# Design review: a nanobody against an IclR-type helix-turn-helix protein

The binder covers a surface of helices and connecting loops on an HTH iclR-type domain-containing protein from Alphaproteobacteria. The patch is rich in glutamate and aspartate, with nonpolar side chains and glycines among them. All structures and changes in binding described here come from computation, not measurement.

Target sequence: MRDILRSVLLSTARSGRTLTYAELAKQLALQPPHTIHRAGLLLEDLMRDQEAKAEPQLASFVVSRARAGLPTPGFFMLMRELGLYDGPDMGTEARELVEDERARCAQWI

Starting nanobody sequence: QVQLVESGGGLVQAGGSLRLSCAASGLTGSRVAVAWFRRAPGKEREFVAAILWRGSSTYYADSVKGRFTISRDHAKNTVSLQMNSLRPEDTAVYYCAALDYPFRKTVPLPDAYDYWGQGTRVTVSA

The predicted pose of the binder on its target:
């Protein structure tokens, strides 16, 4: 599952687009119930793995439309738990974090 | 644009304490590490401690754990190194450095750091 998740997100990053959590759950072929929540858990696993491997966060390309194209609060909460970011999960600072992360991914791939 | 200025060095007896400060300006990245390195005469630069500027992670070399504490003050744009239980082998020039876009693996590596201060001398006498 982690390899499939990485492949989907690498393809997304290369295209310059983003995915919603619902779209990600579909591309991972997750079966009901709670597919969006389970996609979030898979992203969380990938985020920990990427930090350990000194890789930028591909999860930054997965977004909520209700949040104006930002990741859910869960992304920011994990960044806080990893000690990488302790700022707000909305507004200018949050957007800068996400945009910087996406730019680093683009340079990395 | 990024400027790092160390202060607080001096002469102290073994067992004593000293507090170093690094005034940091121009740090604009969303993920930045600020670290202390030290260099004794004839030796290579050695990692001492680091803190993420906009995060909560701290890192310590094994040789200083429990004796040194790194902290940051957002209001003053400073990073401080509180050095307790000092030993003669802690004698060195201490440098403040900044790394844009750190990872756990890169934080202790001096060659990864983009910006360096001029250094402040610490001498610990027996």
């Amino acid at each position: 599952m982690r390899d499939i998740l990485r492949s989907v997100l690498l393809s997304t990053a290369r295209s310059g687009r983003t995915l919603t959590y619902a779209e990600l759950a579909k591309q991972l072929a997750l079966q009901p119930p709670h597919t969006i929540h389970r996609a979030g858990l898979l992203l969380e696993d990938l985020m920990r793995d990427q930090e350990a491997k000194a890789e930028p966060q591909l999860a930054s390309f997965v977004v909520s439309r209700a949040r104006a194209g930002l990741p859910t609060p869960g992304f920011f909460m994990l960044m806080r738990e990893l000690g990488l970011y302790d700022g707000p999960d909305m507004g200018t600072e949050a957007r800068e974090l996400v945009e910087d992360e996406r730019a680093r991914c683009a340079q990395w791939i | 644009q990024v400027q790092l200025v160390e202060s607080g060095g001096g002469l102290v007896q073994a067992g004593g304490s000293l507090r170093l400060s690094c005034a940091a300006s121009g740090l604009t990245g969303s993920r930045v590490a600020v670290a202390w390195f030290r260099r004794a005469p004839g030796k290579e630069r050695e990692f001492v401690a680091a803190i993420l500027w906009r995060g909560s992670s701290t890192y310590y070399a094994d040789s200083v754990k429990g004796r040194f504490t790194i902290s940051r003050d957002h209001a003053k744009n400073t990073v401080s190194l509180q050095m307790n239980s000092l030993r003669p082998e802690d004698t060195a020039v201490y440098y403040c450095a900044a790394l844009d876009y750190p990872f756990r693996k890169t934080v202790p590596l001096p060659d990864a750091y983009d910006y360096w201060g001029q250094g402040t001398r610490v001498t610990v006498s027996a």

The 126-residue nanobody uses all three binding loops, CDR1, CDR2 and CDR3. Numbering runs sequentially along each chain rather than following an antibody scheme. Every replacement is made on the binder and judged against the current lead, the best design so far.

## 1. F103L

With F103L in CDR3, predicted affinity falls far below that of the starting design. The phenylalanine rests against target A54 and E55, while the leucine variant cannot be placed reliably on the target. Leucine is also hydrophobic, so the loss suggests that this loop needs the breadth of a flat ring.

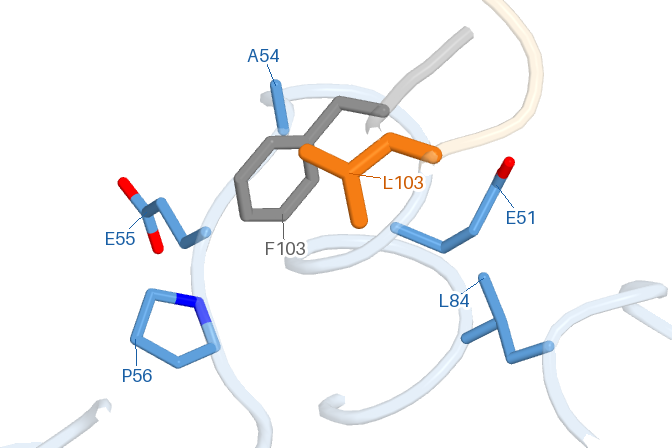
F103L near target E51, A54, E55 and P56, with the old side chain gray, the new one orange and target residues blue. In every panel, a dashed line is a polar contact in that particular model; the discussion ignores those that don't recur across predictions.

## 2. S56T

Should S56T be adopted in CDR2, the target is expected to be held more tightly. Serine pairs backbone to backbone with target G83, whereas threonine hydrogen-bonds to target D86 through both backbone and side chain. This engagement of the aspartate seems to outweigh lost packing between binder S30 and target D100. S56T is carried forward.

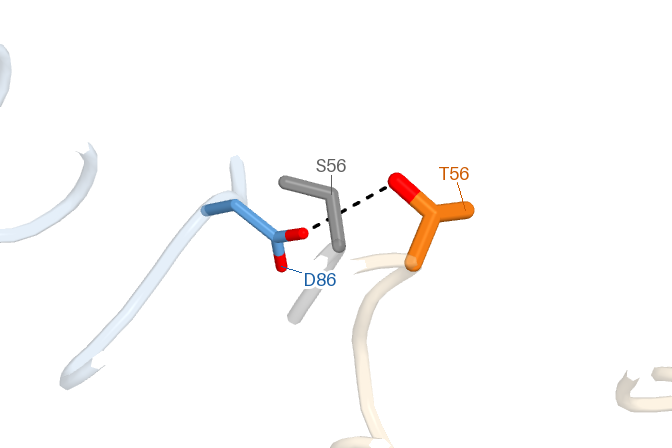
S56T beside target D86, with the old binder laid onto the new pose.

## 3. R54F and F103L

The modelled consequence of R54F with F103L is a loss in complex formation. In the current lead, CDR2's R54 only grazes target D86 and E93, and F103 lies against target E51, A54 and E55. The variant docks differently, putting F54 on target Q107 and L103 on target Y85 and D86. Neither replacement can be blamed alone.

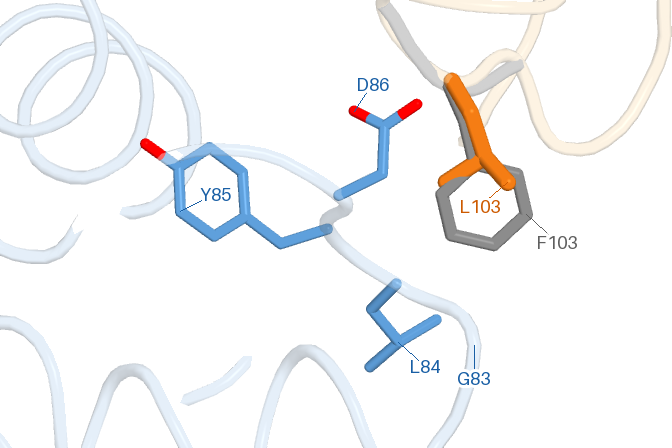
F103L with target G83, L84, Y85 and D86, the old binder superimposed on the new pose.

## 4. L52V

For the L52V variant in CDR2, computed affinity declines. Leucine lightly brushes the target loop from G83 to D86, while valine packs against target L84. Despite new contacts elsewhere, binder R31 and S57 lose hydrogen bonds to target L84 and D86, respectively. The shorter side chain may change how that loop is seated.

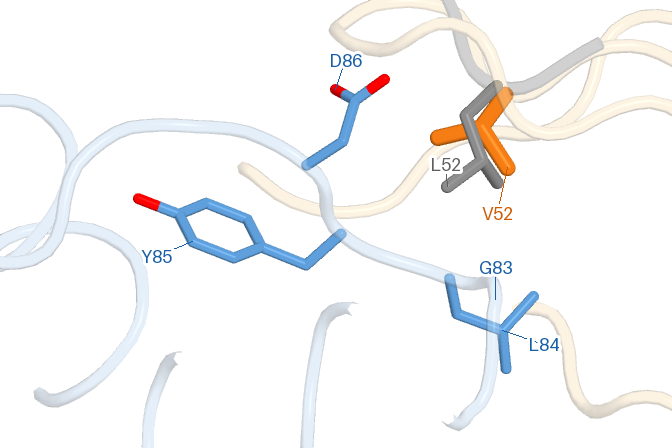
L52V alongside target G83, L84, Y85 and D86.

## 5. F103H

The sequence containing F103H is predicted to bind far more loosely. Histidine keeps the packing against target A54 and hydrogen-bonds to the backbone of target E51, but gives up packing against target E51 and E55. Binder R104 also trades its backbone hydrogen bond to target E51 for a salt bridge. Polar contacts apparently cannot make up for the larger nonpolar ring.

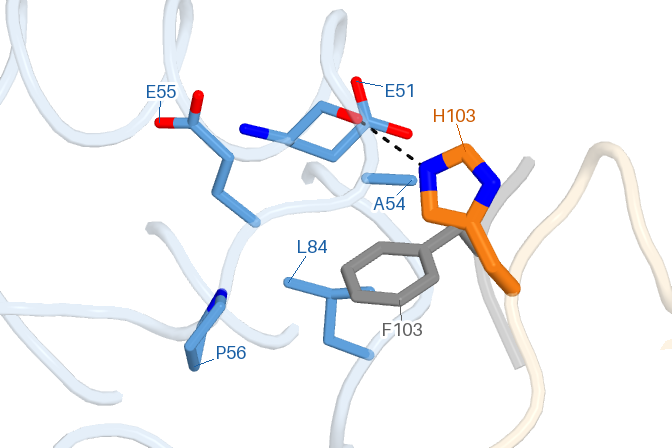
F103H among target E51, A54, E55 and P56.

## 6. Y101L

The prediction for Y101L in CDR3 is that binding is sharply down. Tyrosine hydrogen-bonds to target E101 and lies against target E101 and R104 on a helix. Leucine yields no dependable model of the complex. It lacks both ring and hydroxyl, and either loss could matter.

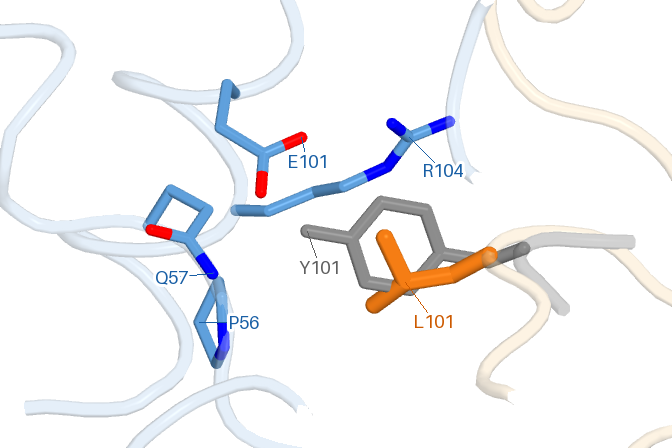
Y101L near target P56, Q57, E101 and R104.

## 7. R104Y

With R104Y in the binder's CDR3, predicted affinity drops far below the current lead's. The arginine packs against target E51 and L82, donates hydrogen bonds to the backbone of target E81 and L82, and bonds to target E51 through its own backbone. The variant finds no convincing placement, perhaps because a rigid ring fits poorly here.

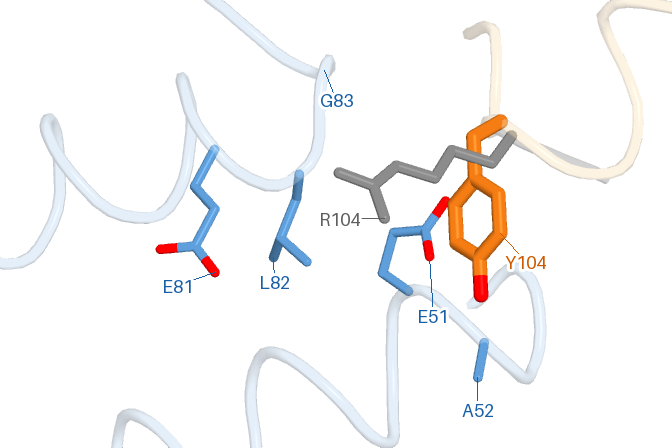
R104Y near target E51, E81 and L82, with the variant laid onto the earlier pose.

## 8. R31L and Y101E

Should R31L and Y101E be adopted together, the modelled hold on the target becomes far weaker. CDR1's R31 forms a salt bridge with target E101, packs against target L84 and L97, and hydrogen-bonds to the L84 backbone. Binder Y101 also bonds to target E101. The variant's position is uncertain, but removing a positive charge and adding a negative one near that glutamate plausibly creates repulsion.

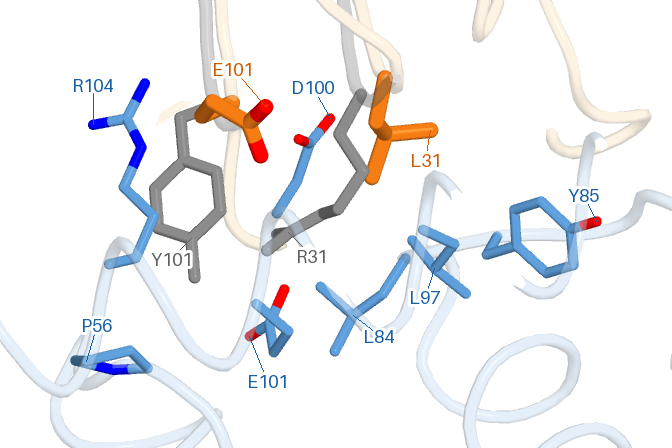
R31L and Y101E near target L84, L97, E101 and R104, with the variant laid onto the earlier pose.

## 9. F103Y

For complex formation, F103Y brings a computed loss. Tyrosine still lies against target A54 and E55 and adds a hydrogen bond to the E55 backbone, but no longer packs against target E51. The salt bridge between binder D100 and target R104 also disappears. The hydroxyl may nudge the ring out of its preferred position.

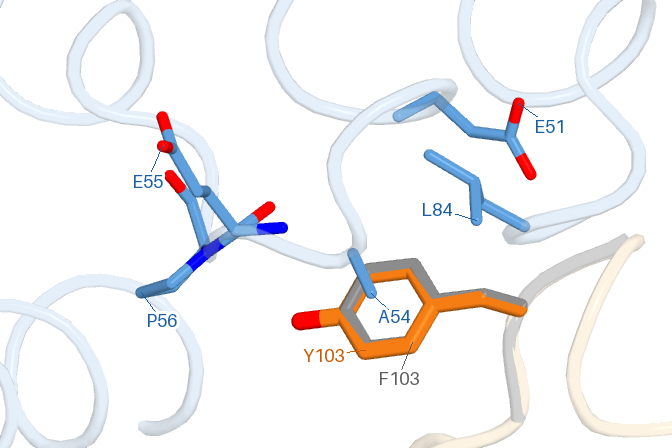
F103Y beside target E51, A54, E55 and P56.

## 10. P102L

For the P102L variant in CDR3, predicted affinity improves. Proline scarcely reaches target L84, whereas leucine packs against it, probably burying more nonpolar surface. Binder R31 loses its hydrogen bond to the backbone of target L84 but gains a salt bridge to target E51. Binder R54 now pairs with target E96, and binder S30 bonds to the backbone of target L97. P102L joins S56T in the current lead.

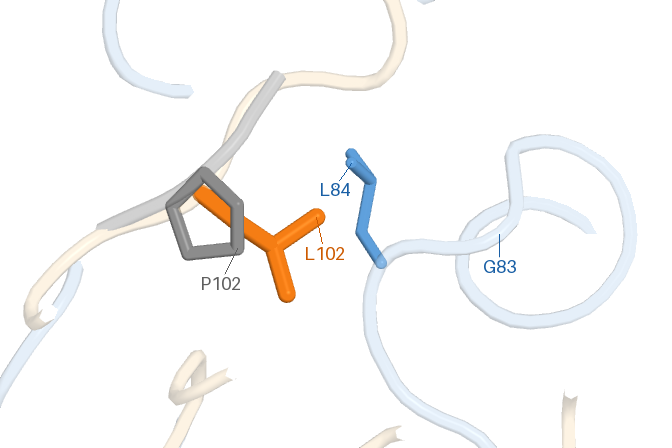
P102L next to target G83 and L84.

## 11. F103I

The sequence containing F103I is modelled as binding much more loosely. Of the ring's packing partners, target E51, A54 and E55, isoleucine keeps only A54. Binder D100 also loses its salt bridge to target R104. As with leucine, a branched aliphatic group seems unable to cover this surface.

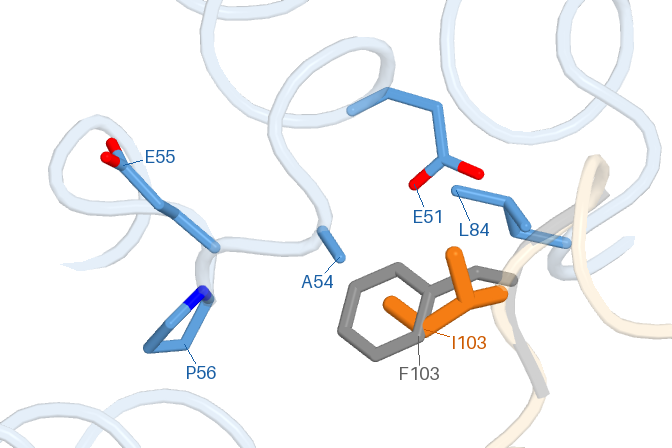
F103I with target E51, A54, E55 and P56.

## 12. S57Y and R104S

The call for S57Y with R104S is that predicted binding is up. In CDR2, Y57 keeps the backbone hydrogen bond to target D86 and exchanges serine's side-chain bond for packing against target G83 and D86. In CDR3, S104 keeps the backbone bond to target E51 and adds one from its hydroxyl. Binder Y59 gains packing against target G83, while binder D100 loses its salt bridge to target R104. Both replacements are carried forward, though this comparison cannot divide the credit.

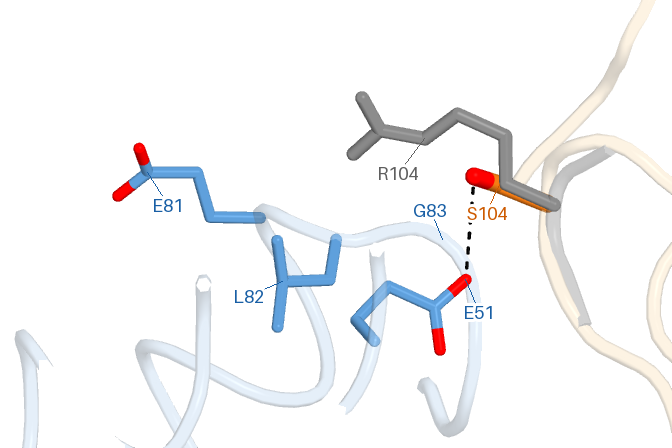
R104S near target E51, E81, L82 and G83.

## 13. S104K

With S104K on the binder, computed affinity decreases relative to the current lead. Lysine retains the backbone hydrogen bond to target E51 but loses the side-chain bond, and forms no salt bridge in return. Binder R54 also loses its hold on target E93. A short hydroxyl appears to suit this spot better than a long, positive chain.

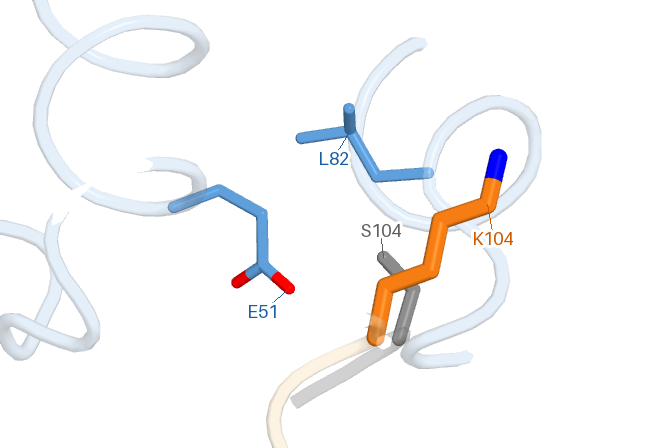
S104K beside target E51 and L82.

## 14. R54T and L102P

Should R54T and L102P be adopted, the target is expected to be held far more weakly. Binder R54 forms salt bridges with target E93 and E96 and pairs backbones with target D86, while threonine merely skims D86. Proline gives up the packing against target L84 gained in design 10. Both losses probably contribute, but R54T is not tested alone.

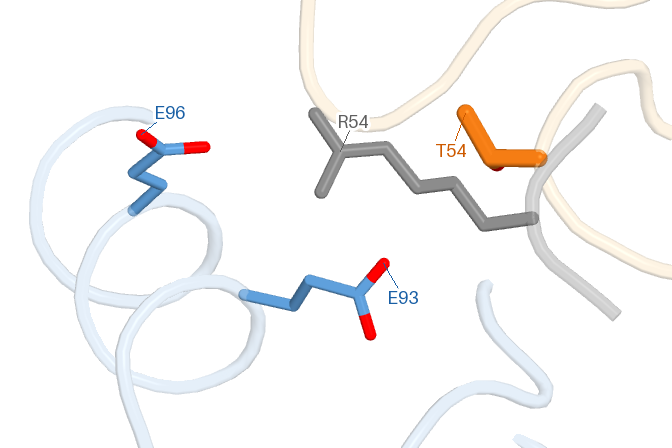
R54T with target E93 and E96.

## 15. R54Y and Y59S

The predicted consequence of R54Y with Y59S is a large loss in complex formation. Tyrosine at binder position 54 lacks the charge that pairs with target E93 and E96. Binder Y59 lies on target G83 and bonds to its backbone, a reach serine probably cannot match. No trustworthy bound arrangement emerges, so both explanations remain tentative.

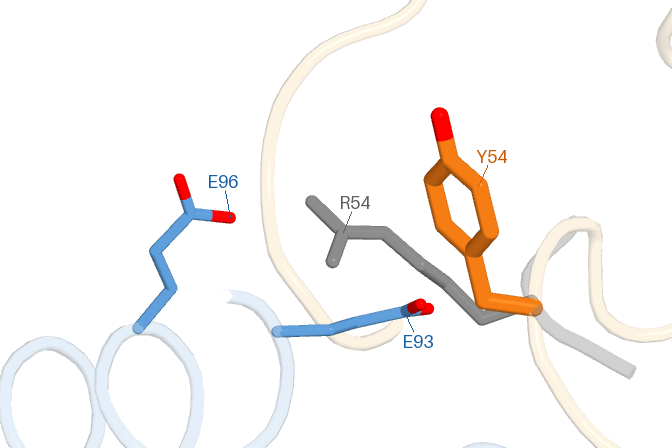
R54Y near target E93 and E96, with the variant laid onto the earlier pose.

## 16. Y57S

For the Y57S variant, modelled affinity declines. Serine stays against target D86 and regains its side-chain hydrogen bond there, but packing against target G83 is lost from binder positions 57 and 59. Binder L52 also stops packing against target L84. This reversal isolates a benefit of Y57, likely from covering the loop.

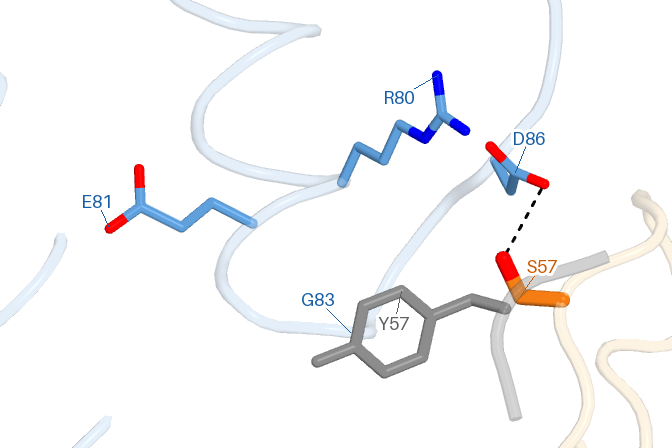
Y57S near target R80, E81, G83 and D86.

## What this target wants from a binder

Design 12 is the best overall, with predicted binding far better than the start's and a confidently modelled interface. It carries S56T, S57Y, P102L and R104S.

Final sequence: QVQLVESGGGLVQAGGSLRLSCAASGLTGSRVAVAWFRRAPGKEREFVAAILWRGTYTYYADSVKGRFTISRDHAKNTVSLQMNSLRPEDTAVYYCAALDYLFSKTVPLPDAYDYWGQGTRVTVSA

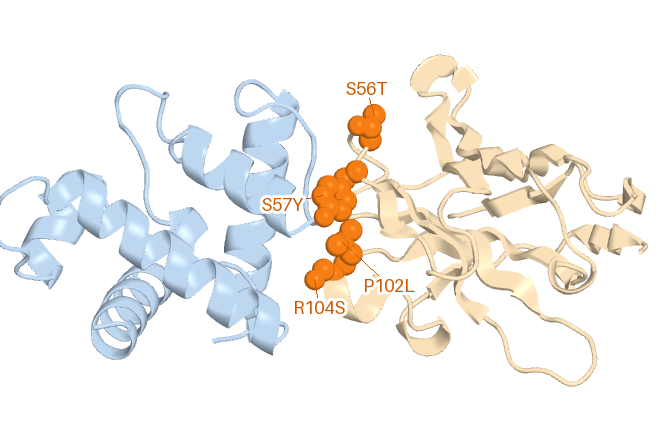
The final complex, with the target pale blue, the binder pale orange and side chains that differ from the start as orange spheres.

The predictions favor close coverage of the target loop from G83 to D86. Leucines at binder positions 52 and 102 meet target L84, tyrosines at 57 and 59 lie over target G83, and threonine at 56 hydrogen-bonds to target D86.

Around that loop, they favor well-placed partners for the acidic residues: binder Y101 for target E101, and a small hydroxyl at binder position 104 for target E51. Binder R31 pairs with target E51 and E101, and binder R54 with target E93 and E96. These arginines and binder Y59 look worth keeping, although each is replaced only alongside another change.

At binder position 103, the predictions favor phenylalanine: tyrosine is worse, and leucine, isoleucine and histidine are far worse. They also argue against leucine at 101, tyrosine or lysine at 104, and smaller side chains at 52, 57 and 102. Even on this acidic surface, an added positive charge or hydrogen bond is not expected to guarantee tighter binding, especially when it costs existing packing.